Interviewer: The target is a gamma-butyrobetaine hydroxylase-like N-terminal domain-containing protein: MSDAPANIRALQSEQILELTWENQAAVRIPYKHLRGECPCASCRNEWTGELILDPSTIRPDLKLEGMEPIGNYAIRLGWNDGHSSGLYTWETLERLALPFRG

The binder starts as this nanobody: QVQLVESGGGLVQPGGSLRLSCAASGFTSYYIISINMGWFRQAPGQGLEAVAAIRVSDGSTYYADSVKGRFTISRDNSKNTLYLQMNSLRAEDTAVYYCAAFVQYRGPDLALTIYWGQGTLVTVSS

The two are predicted to dock like this:
Amino acid sequence: MSDAPANIRALQSEQILELTWENQAAVRIPYKHLRGECPCASCRNEWTGELILDPSTIRPDLKLEGMEPIGNYAIRLGWNDGHSSGLYTWETLERLALPFRG
Amino acid sequence: QVQLVESGGGLVQPGGSLRLSCAASGFTSYYIISINMGWFRQAPGQGLEAVAAIRVSDGSTYYADSVKGRFTISRDNSKNTLYLQMNSLRAEDTAVYYCAAFVQYRGPDLALTIYWGQGTLVTVSS
Repeated sequence: MSDAPANIRALQSEQILELTWENQAAVRIPYKHLRGECPCASCRNEWTGELILDPSTIRPDLKLEGMEPIGNYAIRLGWNDGHSSGLYTWETLERLALPFRG
Repeated sequence: QVQLVESGGGLVQPGGSLRLSCAASGFTSYYIISINMGWFRQAPGQGLEAVAAIRVSDGSTYYADSVKGRFTISRDNSKNTLYLQMNSLRAEDTAVYYCAAFVQYRGPDLALTIYWGQGTLVTVSS
């Protein structure tokens, strides 16, 4: 079980989500990566984990419209394409951040 | 600036009760648009577990399955204090309990900062 980050900031003009865990350098995840890795059942097979979402349908002007804490184990990300069903657990965010660590 | 101070931990027998408090201060920035609060716990040798949370704007609550029906989260708006009433305590509830605040800031970018208290130890032992 991963700790929650100390800070999460959506850098809208750069289309990145910046996450900072305590005592670690900030990591920046592109919106397209987060949207493309959305864990919800509409975007990803619940059993195999395979991507259902067609990445070519992700709009180039993607904007994060909301970050809502869900309980205290996840955030829900809401996008300007109307999609808001993805729950990103702290463990999921840590995993998605790995390729973007310096 | 933001401070969270937990209190109310201690030694209690199985089946007993404890009430944890989390005094919150420093929410004075003009840019704060929402505050959500919750409790986490960490048992010896375990990872951090989300226990309960409350959304301040509408009072909606979340509880981990392991504590549903036994724990109640509440908040005193006038004192900016978060509570966790823990009833029917069991040995597996032994942990350091942490208060957390999820603070959302207004600006051209969305920002969510998570502030943590230092923790309070709860020991459930016969």

How does it sit on the target?

Designer: All structures and binding effects here are predictions, not measurements. Numbering is sequential along each chain, with no antibody scheme. In the binder's CDR3 loop, Leu110, Leu112 and Ile114 form backbone hydrogen bonds with a target strand at Ala10, Ile8 and Ala6. CDR2 and nearby framework residues cover target Gly71 to Tyr73, while binder Phe102 meets target Pro69, Asn72 and Trp90.

Interviewer: A111Q/I114E: good idea or bad idea for binding?

Designer: Bad idea; predicted binding drops, so the start remains the running best. Binder Ala111 grazes target Ile8, Arg9 and Met67, and Ile114 rests against target Ala6. The variant cannot be placed reliably, so contacts cannot explain the loss or single out either mutation.

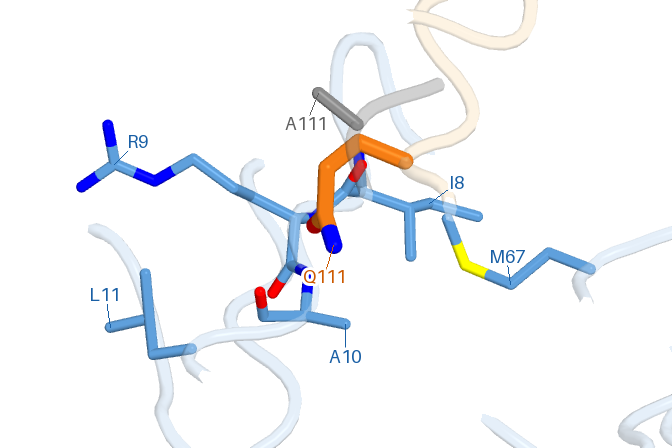
A111Q, overlaid on the earlier pose near target Ile8, Arg9 and Met67, with the old side chain gray, the new orange and target residues blue. Only one of the repeated predictions is pictured each time, with dashes for its possible hydrogen bonds; only those that persist from model to model count as bonds in the text.

Interviewer: What happens to affinity with A111V?

Designer: Predicted affinity rises, making this the running best. Valine lies against target Arg9, which alanine only brushes. Its branched side chain also suits an extended backbone, which may help the strand pairing.

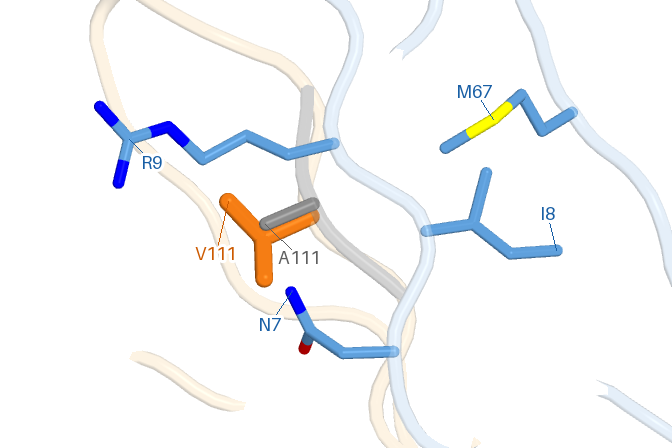
A111V beside target Asn7, Ile8, Arg9 and Met67.

Interviewer: Might adding Q104V make it bind more poorly?

Designer: No; it is expected to bind better, and Val104 is carried forward with Val111. In CDR3, glutamine skims target Met67, whereas valine settles against target Pro69. That nonpolar match seems to outweigh lost contacts with target Ile8 and Ala6. Binder Arg106 also gains a hydrogen bond to the target's Glu65 backbone.

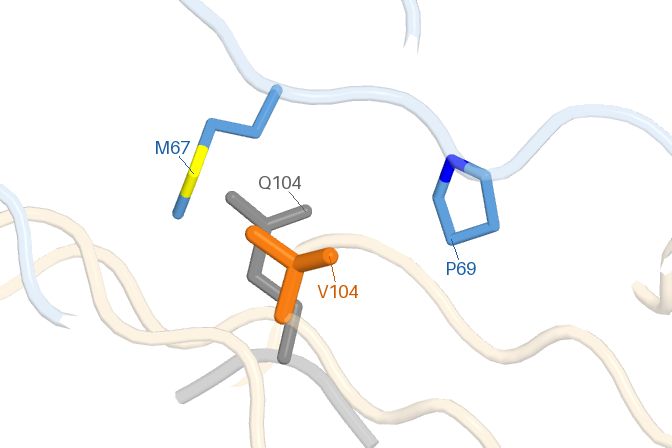
Q104V with target Met67 and Pro69.

Interviewer: Is binding impaired by V104M?

Designer: Yes, in the prediction, so valine stays. The longer methionine meets target Met67 instead of Pro69, and binder Arg106 loses its hydrogen bond. Regaining contact with target Ile8 apparently does not compensate.

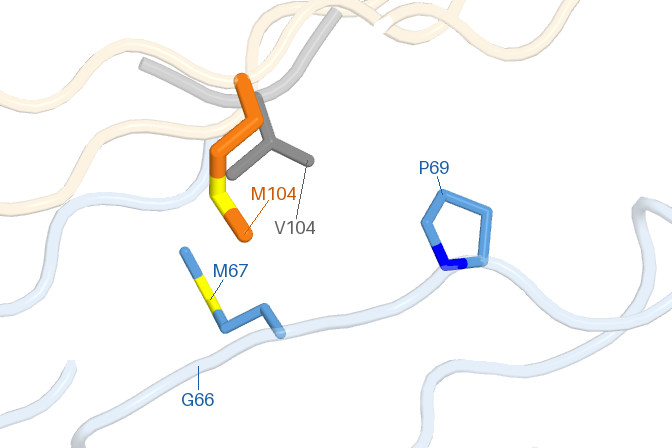
V104M near target Gly66, Met67 and Pro69.

Interviewer: So if I introduce L112T, does binding go down?

Designer: Yes, modelled binding drops. Threonine keeps the backbone bond to target Ile8, but touches target Ile8 and Ile75 rather than Pro69. A small polar side chain probably suits this greasy patch less than leucine does.

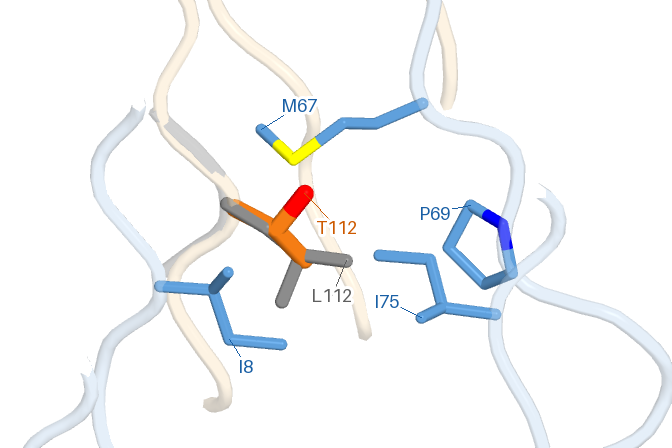
L112T among target Ile8, Met67, Pro69 and Ile75.

Interviewer: N36L, in CDR1: good idea or bad?

Designer: Neither, really. Predicted binding holds steady, so asparagine stays. Leucine keeps the contact with target Pro69 and adds Gly71, while binder Arg55 gains a hydrogen bond to that proline's backbone, all without evident benefit.

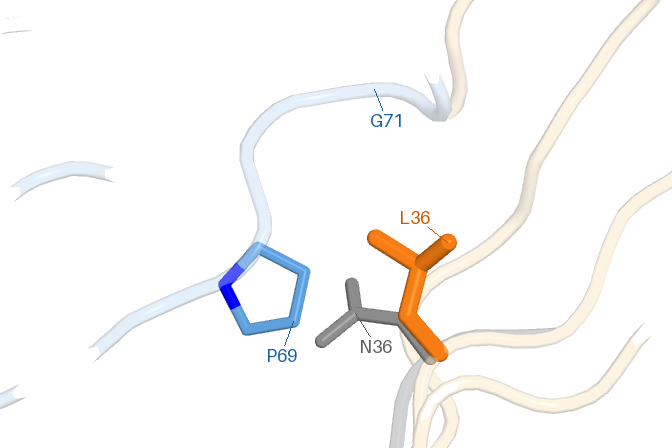
N36L beside target Pro69 and Gly71.

Interviewer: What does A53S do to affinity?

Designer: Computed affinity is about the same, and the mutation is not kept. This CDR2 alanine sits against target Gly71 and Asn72, while serine only grazes them, suggesting that close contact here matters little.

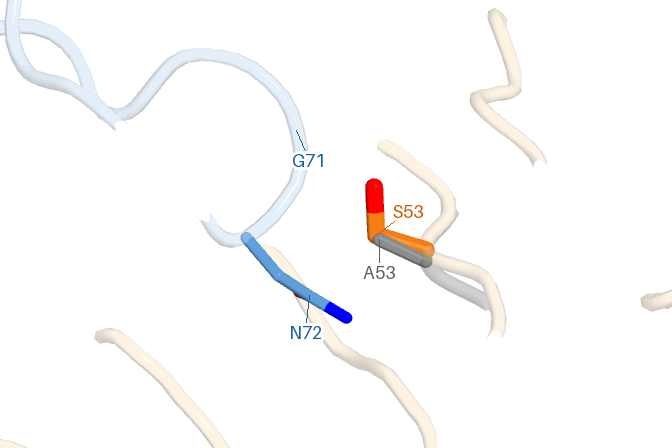
A53S next to target Gly71 and Asn72.

Interviewer: Might the N36R design bind more poorly?

Designer: Yes, poorer binding is expected. Arginine retains asparagine's contact with target Pro69, hydrogen-bonds to its backbone, reaches target Gly71 and forms a salt bridge with target Glu68. These gains don't explain the result, though binder Arg55 already pairs with that glutamate, so another positive charge may be unwelcome.

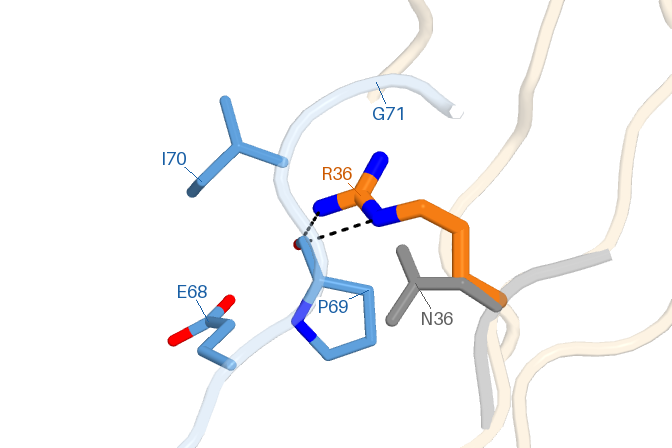
N36R alongside target Glu68 to Gly71.

Interviewer: Does F102D impair binding?

Designer: Yes, it is predicted to. The binder's phenylalanine spans target Pro69, Asn72 and Trp90; aspartate reaches only the proline. Swapping a broad ring for a small charged group probably costs more than binder Asn36 recovers through a new hydrogen bond to target Gly71.

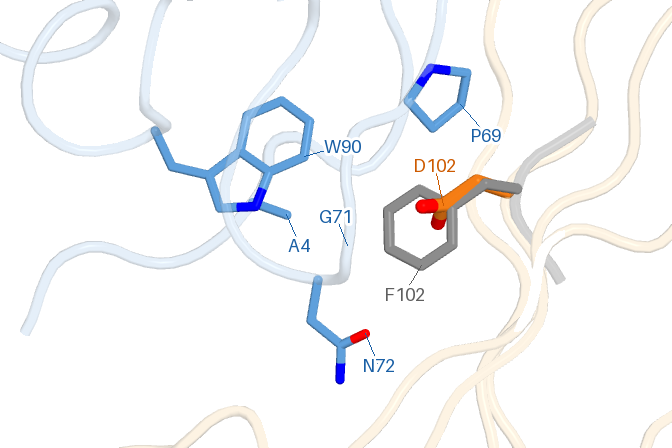
F102D with target Pro69, Asn72 and Trp90.

Interviewer: If I introduce V104T/I114W, does binding go down?

Designer: Yes, predicted binding drops sharply. Threonine gives up target Pro69 and merely brushes Met67. Tryptophan reaches target Ile8 and Trp90 but loses isoleucine's backbone bond to target Ala6. Binder Phe102 leaves that Trp90, and CDR2 loses contacts with target Gly71 and Asn72. The bulky ring may shift the binder, although neither mutation is isolated.

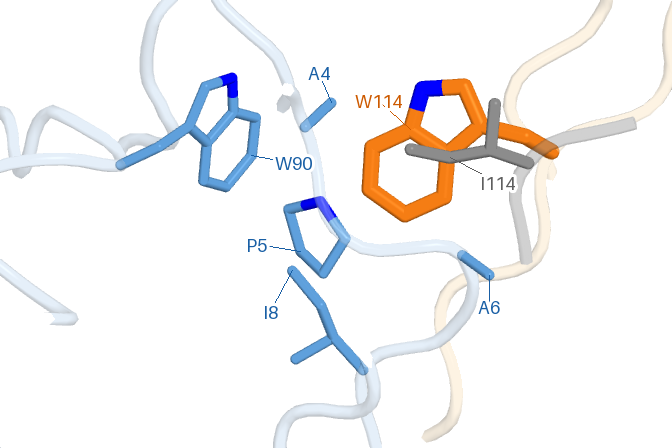
I114W near target Ala6, Ile8 and Trp90.

Interviewer: Is N36E/V104L a good idea or a bad one?

Designer: A bad one; modelled binding falls. Glutamate touches target Pro69 as asparagine does, but leucine trades valine's contact with that proline for target Met67. This echoes methionine and suggests longer side chains fit position 104 poorly, though the new charge may contribute.

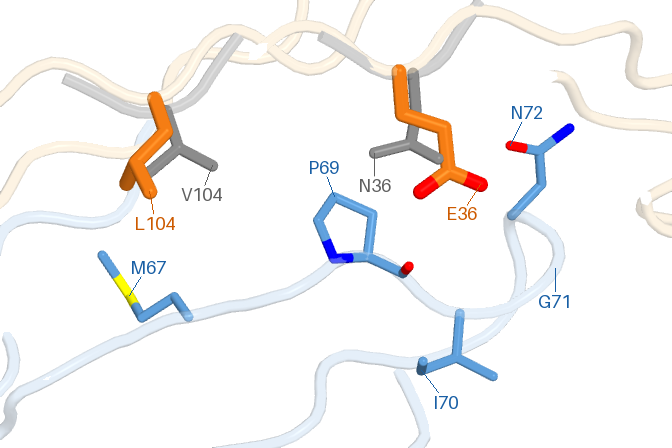
N36E/V104L around target Met67, Pro69 and Gly71.

Interviewer: What happens to affinity with Y62F?

Designer: It holds steady in the prediction, and tyrosine stays. Either ring in CDR2 lies against target Gly71 and Tyr73, so the hydroxyl appears dispensable.

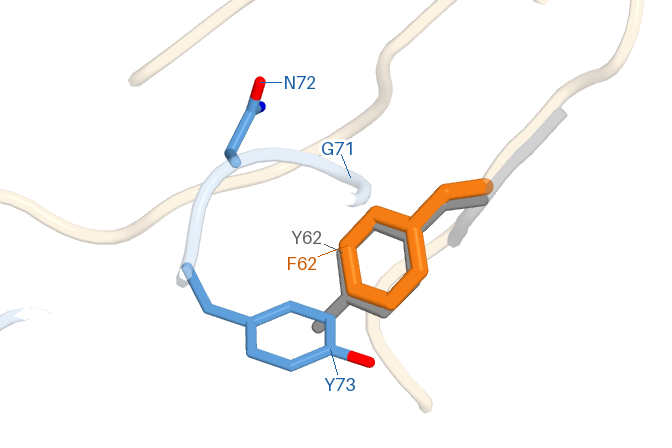
Y62F beside target Gly71, Asn72 and Tyr73.

Interviewer: Would you expect F102W/L112F to bind more poorly?

Designer: No; similar binding is expected, and neither is kept. Binder Phe112 retains leucine's contacts, adds target Ile8, Met67, Ile75 and Trp90, and bonds through its backbone to target Asn7. Binder Trp102 holds target Pro69 and Asn72 but loses Trp90. The mutations could offset each other, or both be neutral.

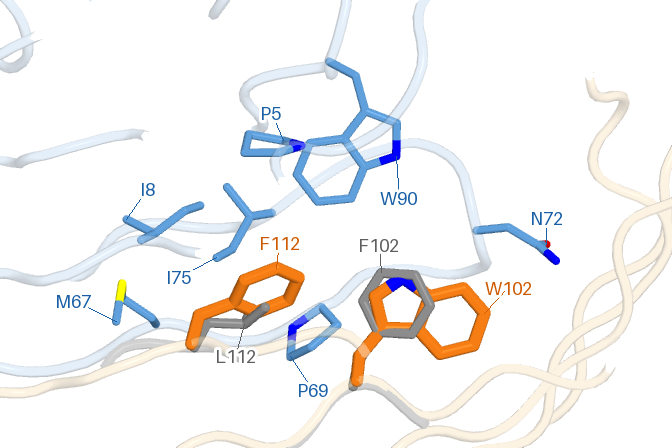
F102W/L112F among target Ile8, Met67, Pro69, Asn72, Ile75 and Trp90.

Interviewer: Is binding impaired by L110H?

Designer: Yes, computed binding weakens. Leucine lies along target Leu64, Glu65 and Gly66; histidine touches only the glutamate, although the backbone bond to target Ala10 survives. Binder Arg106 also loses its hydrogen bond. The polar ring probably follows this surface less well.

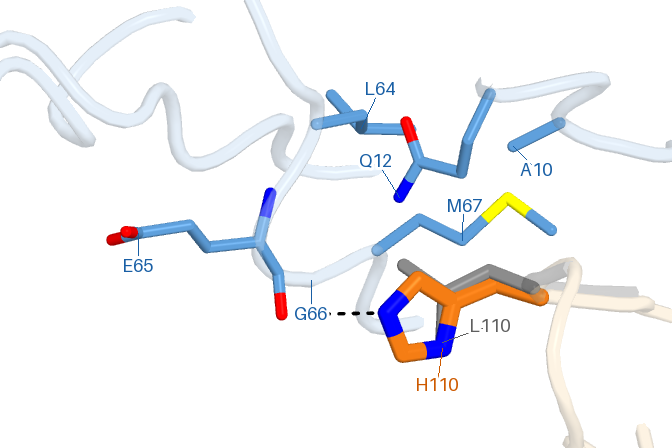
L110H near target Ala10 and Leu64 to Met67.

Interviewer: And if I introduce R106N/I114W, does binding fall?

Designer: Yes, it is predicted to fall steeply. In the running best, Arg106 and Ile114 bond to the target backbone at Glu65 and Ala6. The variant has no dependable pose to compare. Both designs containing Trp114 fare badly, which casts suspicion on it without isolating it.

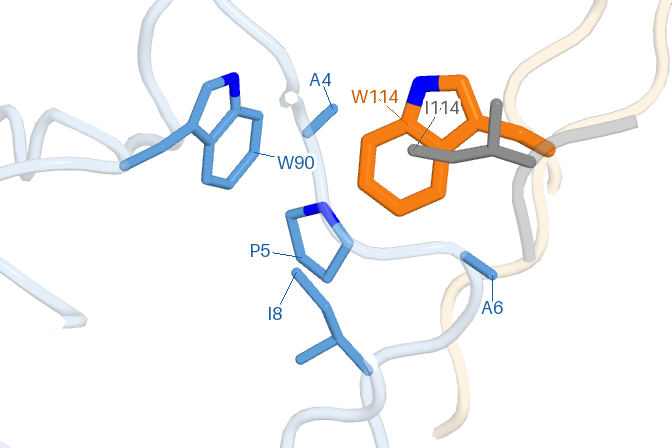
I114W with target Ala4 to Ala6, Ile8 and Trp90.

Interviewer: V111E/I114R: good idea or bad idea?

Designer: Good idea; predicted affinity rises greatly, and this becomes the running best. Glutamate keeps valine's contact with target Arg9 and adds a hydrogen bond to target Asn7. Arginine preserves the backbone bond to target Ala6, rests against it, hydrogen-bonds to the target's Ala4 backbone and forms a salt bridge with target Glu22. Binder Phe102 also reaches that Ala4. Both charges plausibly complement their surroundings, but the credit cannot be divided.

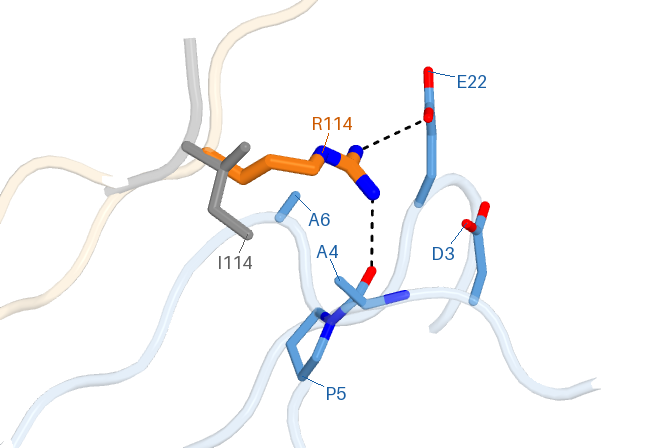
I114R beside target Asp3 to Ala6 and Glu22.

Interviewer: What happens to affinity when Y62H is added?

Designer: Modelled affinity holds steady, so tyrosine remains. Histidine's smaller ring still meets target Gly71 and Tyr73. Binder Asp109 loses a salt bridge that the running best makes with target Arg9, at no apparent cost.

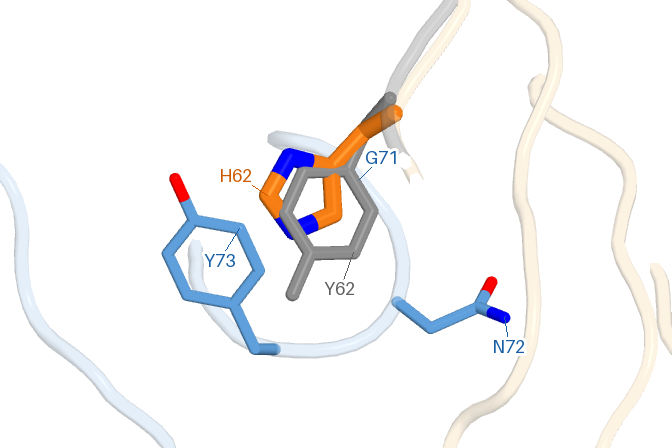
Y62H next to target Gly71, Asn72 and Tyr73.

Interviewer: Might M37G/L112Q bind more poorly?

Designer: Yes, far poorer binding is expected. Glutamine keeps the backbone bond to target Ile8 and leans against that residue, but loses leucine's links to target Asn7 and Pro69. Binder position 37, in CDR1, makes no lasting target contact either way, though glycine could loosen the fold. Either mutation may be responsible.

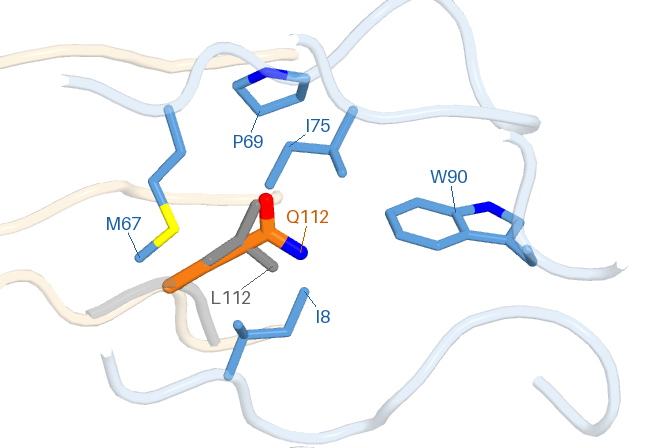
L112Q among target Ile8, Met67, Pro69, Ile75 and Trp90.

Interviewer: Which design is best overall?

Designer: The one carrying Q104V/A111E/I114R relative to the start. It has a confidently modelled interface and far better predicted binding: QVQLVESGGGLVQPGGSLRLSCAASGFTSYYIISINMGWFRQAPGQGLEAVAAIRVSDGSTYYADSVKGRFTISRDNSKNTLYLQMNSLRAEDTAVYYCAAFVVYRGPDLELTRYWGQGTLVTVSS

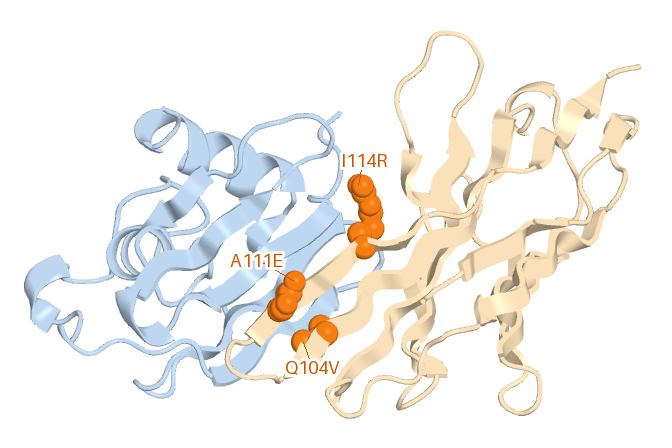
The whole final complex, target pale blue and binder pale orange, with the Q104V/A111E/I114R side chains as orange spheres.

Interviewer: So what does this target want from a binder?

Designer: The predictions favor a CDR3 whose backbone pairs with target Ala6, Ile8 and Ala10. Along it, they favor Glu111 and Arg114 together, the first facing target Asn7 and Arg9, the second reaching target Glu22. Around target Pro69 they prefer nonpolar binder side chains: a compact valine at 104, an aromatic at 102 and leucine, or possibly phenylalanine, at 112. Leucine also suits binder position 110, while position 62 accepts each ring tried against target Gly71 and Tyr73.

In the binder, they disfavor longer side chains at 104, aspartate at 102, histidine at 110, polar residues at 112 and arginine at 36. Tryptophan and glutamate at 114 also look unfavorable, though that evidence comes only from paired mutations.